# A nanobody against the ribosomal protein bS16c

## The starting interface

The starting design is a 126-residue nanobody, modelled with its CDRs and part of its framework lying against a eukaryotic small ribosomal subunit protein, bS16c.

Target sequence: MLKLRLKRCGRKKQPFYKIVVMNANSRRDGFAIEELGFYNPLNKTFKINKGRTIYRLKQGVQPTATLIDLLKKVNILTTPNIK

Starting nanobody: QVQLVESGGGLVQAGDSLRLSCAASGRTAKYYEDGWFRQALGKEREFVAVIDSSGSDTYYTDSVKGRFTISRDNAKNTVYLQMNSLKPEDTAVYYCARKNDDDDDDDDDDDANTYWGQGTQVTVSS

Structure prediction before any mutation:
């Protein structure tokens, strides 16, 4: 019942995203249960706590499609079990 | 603007129970969530529990599952945290928080829609 997602933050001209764990039933502006990192799409910087992220995925937390690509880049997810 | 006031903290012994209250006042958004967080001395604030505005959807951090229960009374605009079987590691300042989710707000500033209480100390002695 948890989801791993990008939560938009910052201003309209300079957006960035927090990488967060949230309750799946929360509205998109709900509380982050845990903050795992951030992603800045303008300069493509990306930071994530790999250990905590792996732990949450093992608990059955579902990443959004956008995050699956990022998680592959940091070798948290592998190709054989991803559609 | 929302104001949150916690109460019910204190000094108790391991195995005891406490009930925290969070009285909310001011504007009530159409959609919102309430939560409890805690911060032990020298540590970062951590999530404890969250409840939706209807009271039907809750979630707890693993260390408190089965011992803590979050609930709400919407007639009193009050959120509760029932803490049973308290342990010394539960010692912290407990904060309630409300996060509003208004559909007409185009600003994604997460902090602007989050309101915090001033906190209540819970101390559990062994």
């Amino acid at each position: 019942m948890l989801k791993l997602r990008l939560k938009r933050c910052g201003r309209k001209k300079q957006p960035f995203y927090k990488i967060v764990v949230m309750n799946a039933n929360s509205r998109r502006d709900g509380f982050a249960i845990e903050e795992l990192g951030f992603y800045n799409p303008l300069n493509k910087t990306f930071k994530i706590n790999k250990g905590r992220t792996i732990y949450r995925l093992k608990q059955g937390v579902q990443p959004t499609a956008t995050l699956i690509d990022l998680l592959k880049k940091v070798n948290i997810l592998t190709t054989p079990n991803i559609k | 603007q929302v104001q949150l006031v916690e109460s019910g903290g204190g000094l108790v012994q391991a195995g005891d129970s406490l009930r925290l209250s969070c009285a909310a006042s001011g504007r009530t958004a159409k959609y919102y969530e309430d939560g409890w967080f805690r911060q032990a001395l020298g540590k970062e604030r951590e999530f404890v529990a969250v409840i939706d505005s209807s009271g039907s959807d809750t979630y707890y951090t693993d260390s408190v599952k089965g011992r803590f229960t979050i609930s709400r009374d919407n007639a009193k605009n009050t959120v509760y945290l029932q803490m049973n079987s308290l342990k010394p590691e539960d010692t912290a300042v407990y904060y309630c928080a409300r996060k509003n989710d208004d559909d007409d707000d185009d600003d994604d500033d997460d902090d602007a829609n989050t309101y915090w209480g001033q906190g209540t100390q819970v101390t559990v002695s062994s």

Residues are numbered sequentially along each chain, without an antibody numbering scheme. All structures and outcomes described here are computed; none has been measured.

Binder residues Glu33, Phe37, Ala97, Lys99 and Thr114 surround the target's Phe31, while binder Phe47 and Tyr59 cover the target's Ile33. An aspartate-rich CDR3 forms salt bridges with target Lys7, Arg8, Lys18 and Arg27. Each mutant is compared with the parent sequence, the leading design at that point.

## The base of CDR3 and the CDR2 edge

The mutation p.Lys99Val makes little difference to the calculation. Binder Lys99 lies along target Asp29, Gly30 and Phe31, near the positive charge of target Lys7. Valine removes that potential repulsion and retains Gly30 and Phe31, but no longer reaches Asp29. These effects may cancel, and the parent keeps lysine.

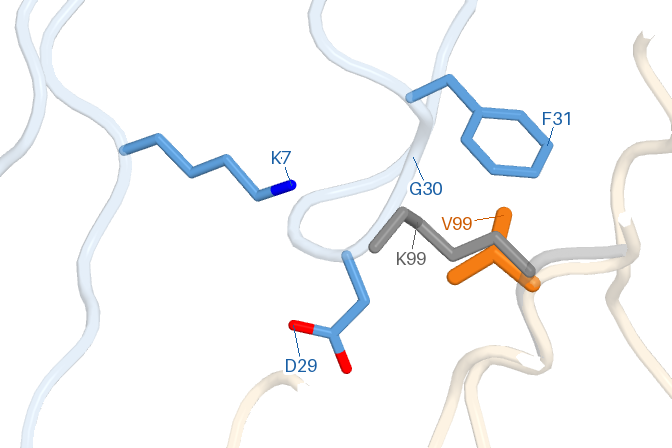
The p.Lys99Val site with target Lys7, Asp29, Gly30 and Phe31, showing the old side chain in gray, the new in orange and target residues in blue. Here and below, any dashes link polar atoms that lie close in one sampled model; only those that persist from model to model count as bonds in the text.

In CDR2, p.Tyr59Met is neither favored nor disfavored. The tyrosine ring rests against target Leu2 and Ile33. Methionine could plausibly suit such nonpolar neighbors, but this mutant cannot be placed reliably, so its contacts offer no explanation. Tyrosine stays.

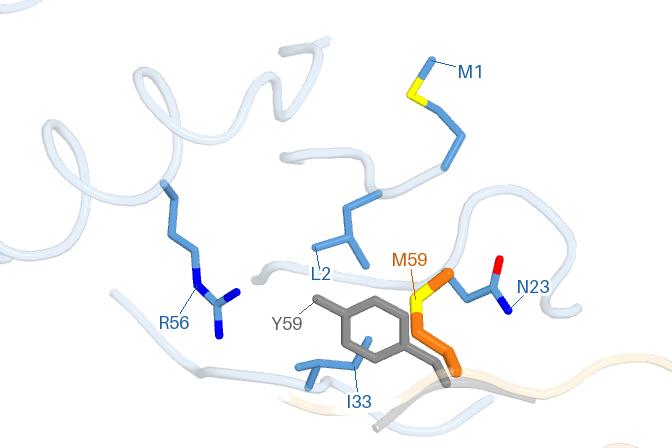
The p.Tyr59Met site with target Met1, Leu2, Asn23, Ile33 and Arg56.

At the same position, p.Tyr59Asp is disfavored by the calculation. Its placement is also uncertain, but a short, charged side chain is probably a poorer partner for target Leu2 and Ile33 than either tyrosine or methionine.

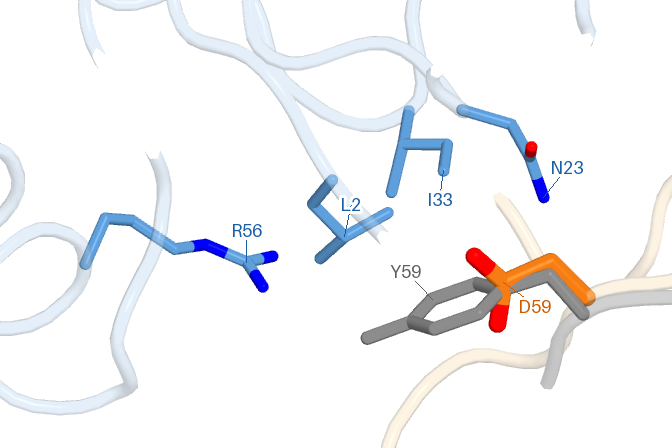
The p.Tyr59Asp site with target Leu2, Asn23, Ile33 and Arg56.

With p.Asn100Tyr, the assessment is essentially unchanged. Binder Asn100 only grazes target Asp29, and tyrosine finds no lasting partner. This CDR3 position seems to contribute little, and the mutation is set aside.

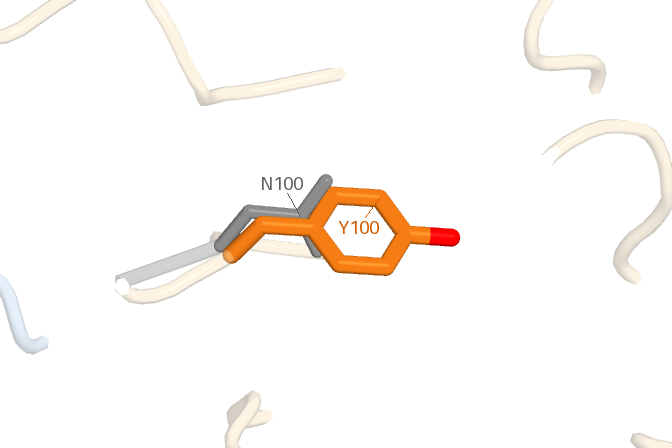
The p.Asn100Tyr site, with no target residue near enough to be drawn.

The calculation favors p.Arg98Gln, which enters the parent sequence. Both side chains merely brush target Phe31, so the benefit appears indirect. Binder Tyr32 now meets target Arg27 and hydrogen-bonds to Asp29, and binder Lys99 bonds to the Asp29 backbone, although binder Tyr31, Glu33 and Asp57 lose some contact. Removing a positive charge may help beside so basic a target, or may let the loops settle differently.

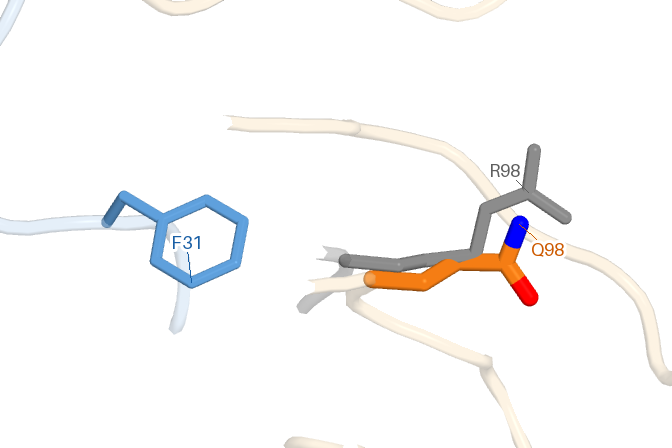
The p.Arg98Gln site with target Phe31.

## The acidic stretch of CDR3

Next, p.Asp111Ala is disfavored. In the new parent, binder Asp111 forms salt bridges with target Lys7 and Lys18, whereas alanine makes no persistent contact. Binder Asp108 also loses its hold on target Arg11 and Lys12, suggesting that the carboxylate at 111 helps anchor the surrounding loop.

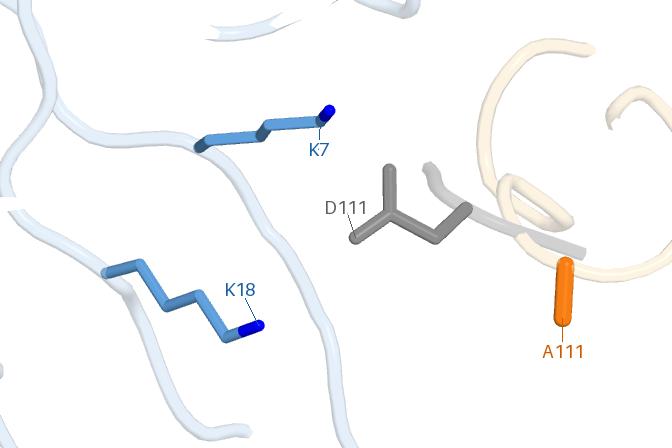
The p.Asp111Ala site with target Lys7 and Lys18.

The calculation also disfavors p.Asp108Tyr. Binder Asp108 forms a salt bridge with target Arg8 and hydrogen bonds to the backbone of Cys9, Lys12 and Lys13. Tyrosine leans against Arg8, Cys9 and Lys12 but makes none of those polar links. A bulky ring seems poorly suited to this close backbone approach.

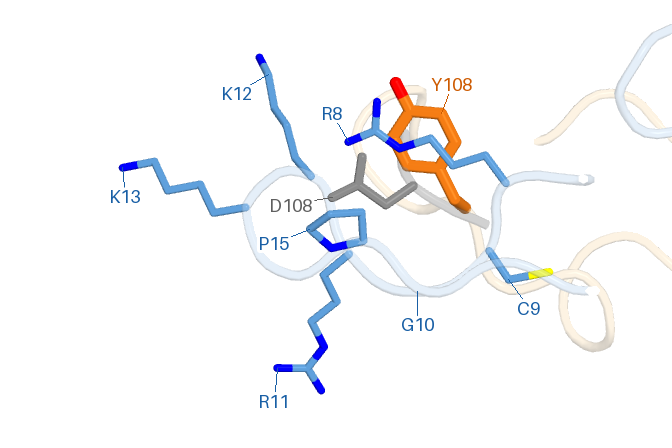
The p.Asp108Tyr site with target Arg8, Cys9, Arg11, Lys12 and Lys13.

The mutation p.Asp110Glu is favored and joins p.Arg98Gln in the parent sequence. Both acids lie among target Lys7, Arg8, Arg28 and Asp29 and bond to the Arg8 backbone. Glutamate, longer by a methylene group, trades a salt bridge with target Arg28 for one with Arg5. The extra reach may position the charge better while preserving the backbone pairing.

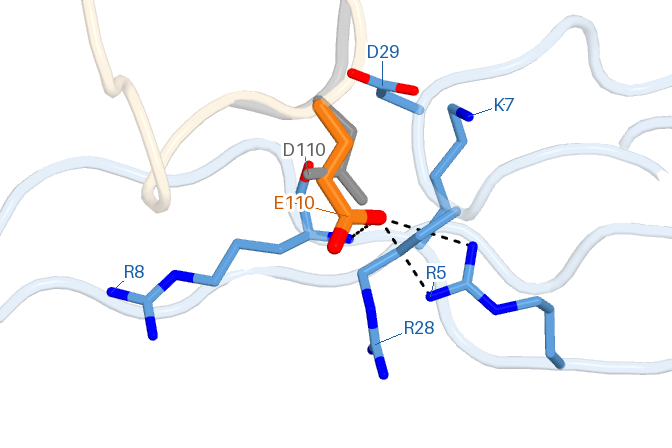
The p.Asp110Glu site with target Arg5, Lys7, Arg8, Arg28 and Asp29.

On this parent, p.Asp108Trp is strongly disfavored. The aspartate pairs with target Arg8 and bonds to the backbone of Gly10 and Lys12; the tryptophan mutant has no dependable binding geometry. Together with the tyrosine result, this suggests that large aromatic groups fit badly here.

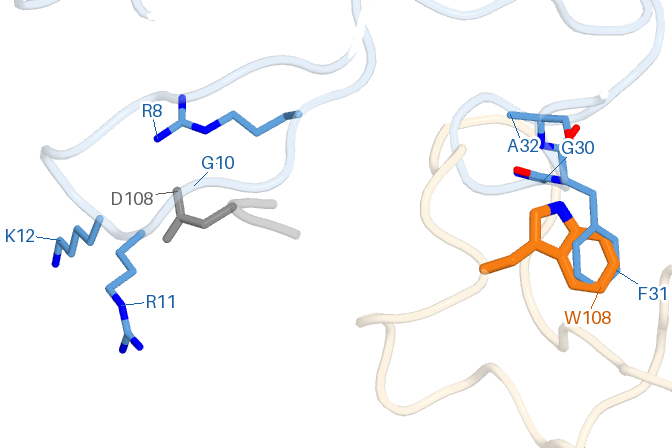
The p.Asp108Trp mutant laid onto the parent's pose, with target Arg8, Gly10, Arg11 and Lys12.

## CDR1 and CDR3 along the target's loops

In CDR1, p.Tyr32His is heavily disfavored by the calculation. Binder Tyr32 lies against target Arg27 and hydrogen-bonds to both the side chain and backbone of Asp29. Histidine, perhaps too short for that role, keeps no stable contact. Binder Glu110 also loses its salt bridge to target Arg5 and a backbone bond to Arg8, so the disturbance extends into CDR3.

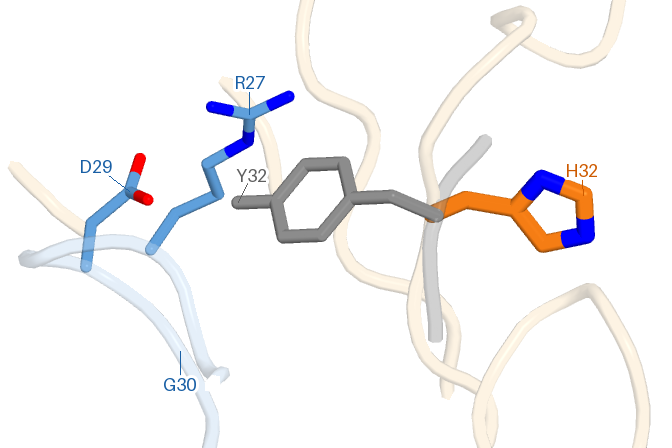
The p.Tyr32His site with target Arg27, Asp29 and Gly30.

For p.Asp101Gln, the calculation shows no real preference. The salt bridge with target Arg27 gives way to a backbone hydrogen bond and close contact with the same residue. Elsewhere, CDR2 gains contacts while binder Tyr32 and Asp108 lose some. Aspartate is retained, though its charge appears dispensable.

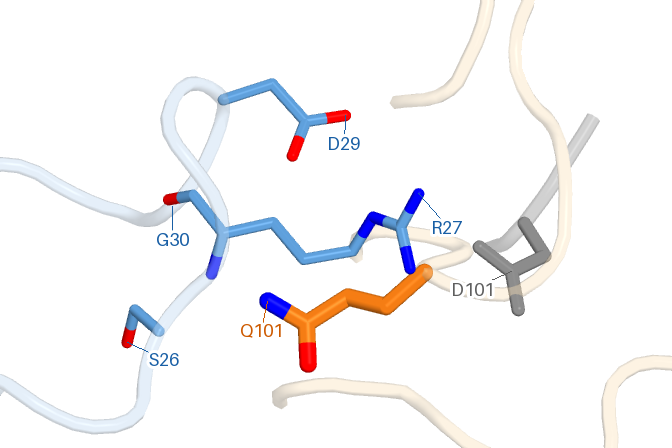
The p.Asp101Gln site with the parent laid onto the new pose, beside target Ser26, Arg27, Asp29 and Gly30.

The mutant p.Glu33Phe is strongly disfavored. Binder Glu33 hydrogen-bonds to target Ser26 and the Phe31 backbone while also touching Phe31. Phenylalanine cannot supply those side-chain hydrogen bonds, which may be why the mutant has no well-defined placement.

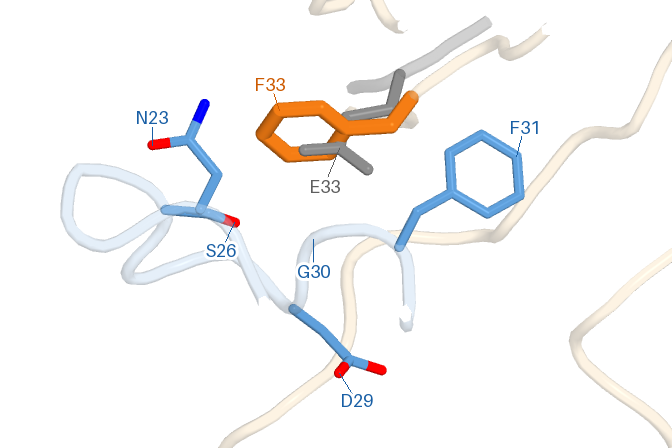
The p.Glu33Phe site with target Asn23, Ser26, Asp29, Gly30 and Phe31.

Back in CDR3, p.Asp108Asn comes out about level with the parent and is not adopted. Asparagine replaces the salt bridge to target Arg8 with a hydrogen bond, keeps the backbone bond to Gly10, and stays against Arg11 and Lys12. Since both aromatic replacements are disfavored, compact size and polarity appear to matter more here than charge.

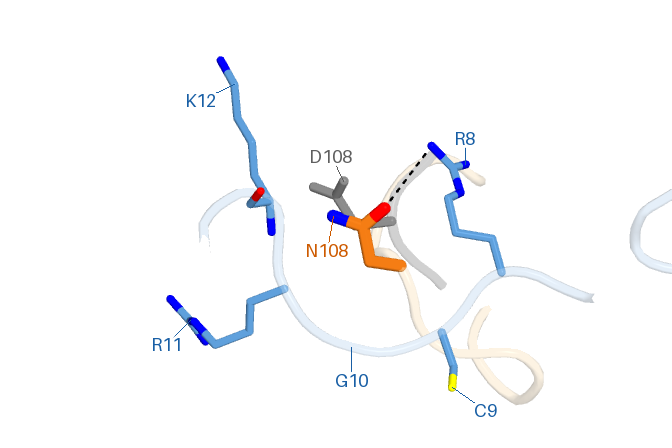
The p.Asp108Asn site with target Arg8, Gly10, Arg11 and Lys12.

The calculation disfavors p.Glu33Asp. Aspartate still touches target Phe31 but loses the hydrogen bonds to its backbone and to Ser26. With the charge unchanged, the likely problem is reach: this position seems to need a hydrogen-bonding group at the distance glutamate provides.

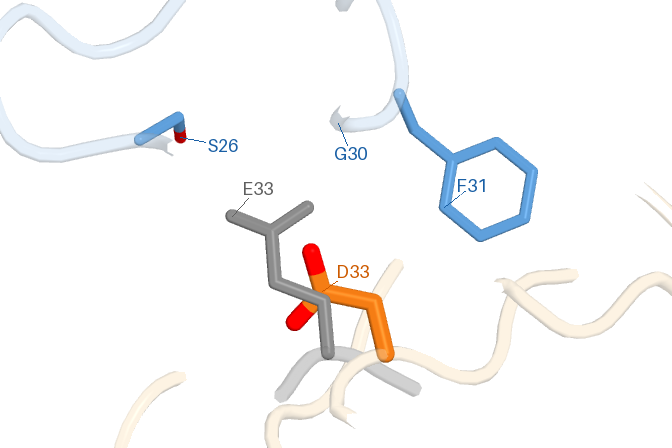
The p.Glu33Asp site with target Ser26, Gly30 and Phe31.

The charge reversal p.Glu110Lys is disfavored. The salt bridge to target Arg5 and the bonds to the Arg8 backbone disappear, leaving lysine against the similarly charged target Lys7. Binder Asp108 also loses its salt bridge to Arg8. Repulsion within this basic patch is a plausible cause.

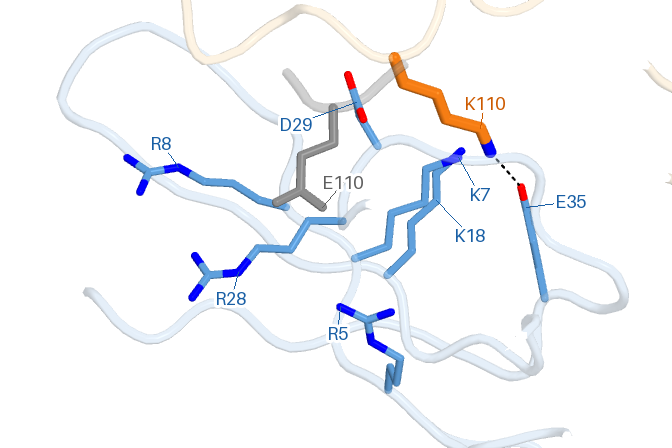
The p.Glu110Lys site with target Arg5, Lys7, Arg8, Arg28 and Asp29.

The mutation p.Asp101Trp is favored by the calculation and is carried forward. In place of a salt bridge to target Arg27, the indole spreads across Arg27, Asp29 and Gly30, and the nanobody shifts. Binder Tyr32 loses its contact with Arg27 and its bonds to Asp29, while binder Tyr31 meets Arg27, Val50 reaches target Ile33, and Asp57 bonds to target Asn25. Because glutamine makes little difference here, the gain probably reflects the broad ring and the rearrangement rather than charge removal alone.

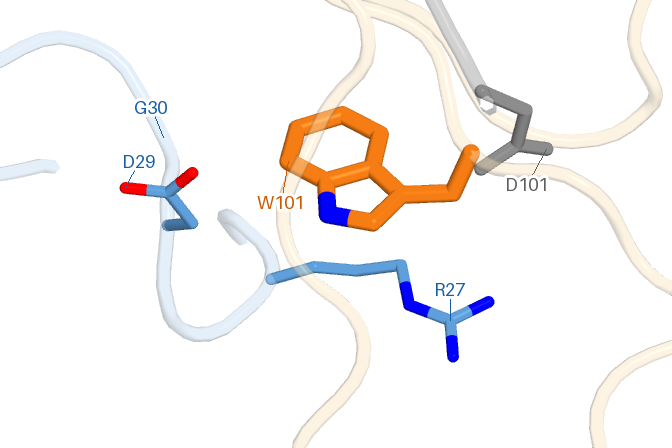
The p.Asp101Trp site with target Arg27, Asp29 and Gly30.

## The resulting complex

The best design overall is p.Arg98Gln/p.Asp101Trp/p.Asp110Glu. The calculation favors it strongly over the starting nanobody, although confidence in its modelled interface is only moderate.

Final nanobody: QVQLVESGGGLVQAGDSLRLSCAASGRTAKYYEDGWFRQALGKEREFVAVIDSSGSDTYYTDSVKGRFTISRDNAKNTVYLQMNSLKPEDTAVYYCAQKNWDDDDDDDDEDANTYWGQGTQVTVSS

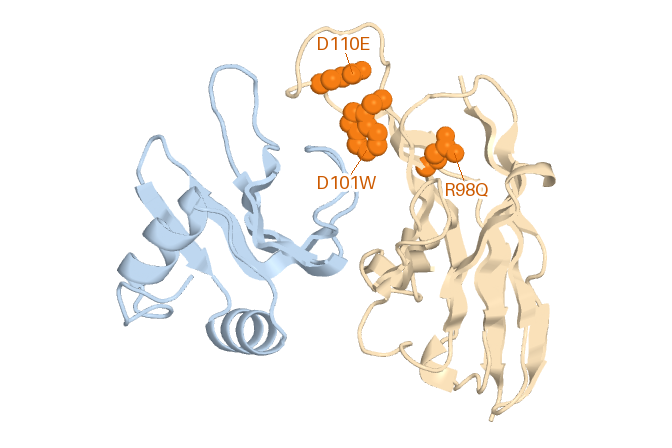
The whole final complex, with the target pale blue, the binder pale orange and the side chains that differ from the start as orange spheres.

## What the target wants from a binder

The predictions favor a nonpolar surface around target Phe31 and Ile33, supplied by binder Phe37, Phe47, Val50, Tyr59 and Ala97. Methionine is tolerated at binder position 59, but aspartate is best avoided. Along the target loop from Asn25 to Phe31, they favor a broad tryptophan ring at binder position 101 and glutamate at 33, where shorter aspartate and nonpolar phenylalanine both fare poorly. Glutamine is preferred to arginine at 98, apparently for indirect reasons.

Facing the target's basic residues, the predictions favor a compact polar side chain at binder position 108, glutamate at 110 and aspartate at 111. Aromatics at 108, lysine at 110 and alanine at 111 are to be avoided, as is histidine in place of binder Tyr32.

These last preferences come from before the pose shifts. In the final model, binder Asp108, Asp109 and Asp111 gather around target Arg28, and neither Tyr32 nor Glu110 is among the main contacts. The preference for an acidic CDR3 is therefore better supported than any particular salt bridge.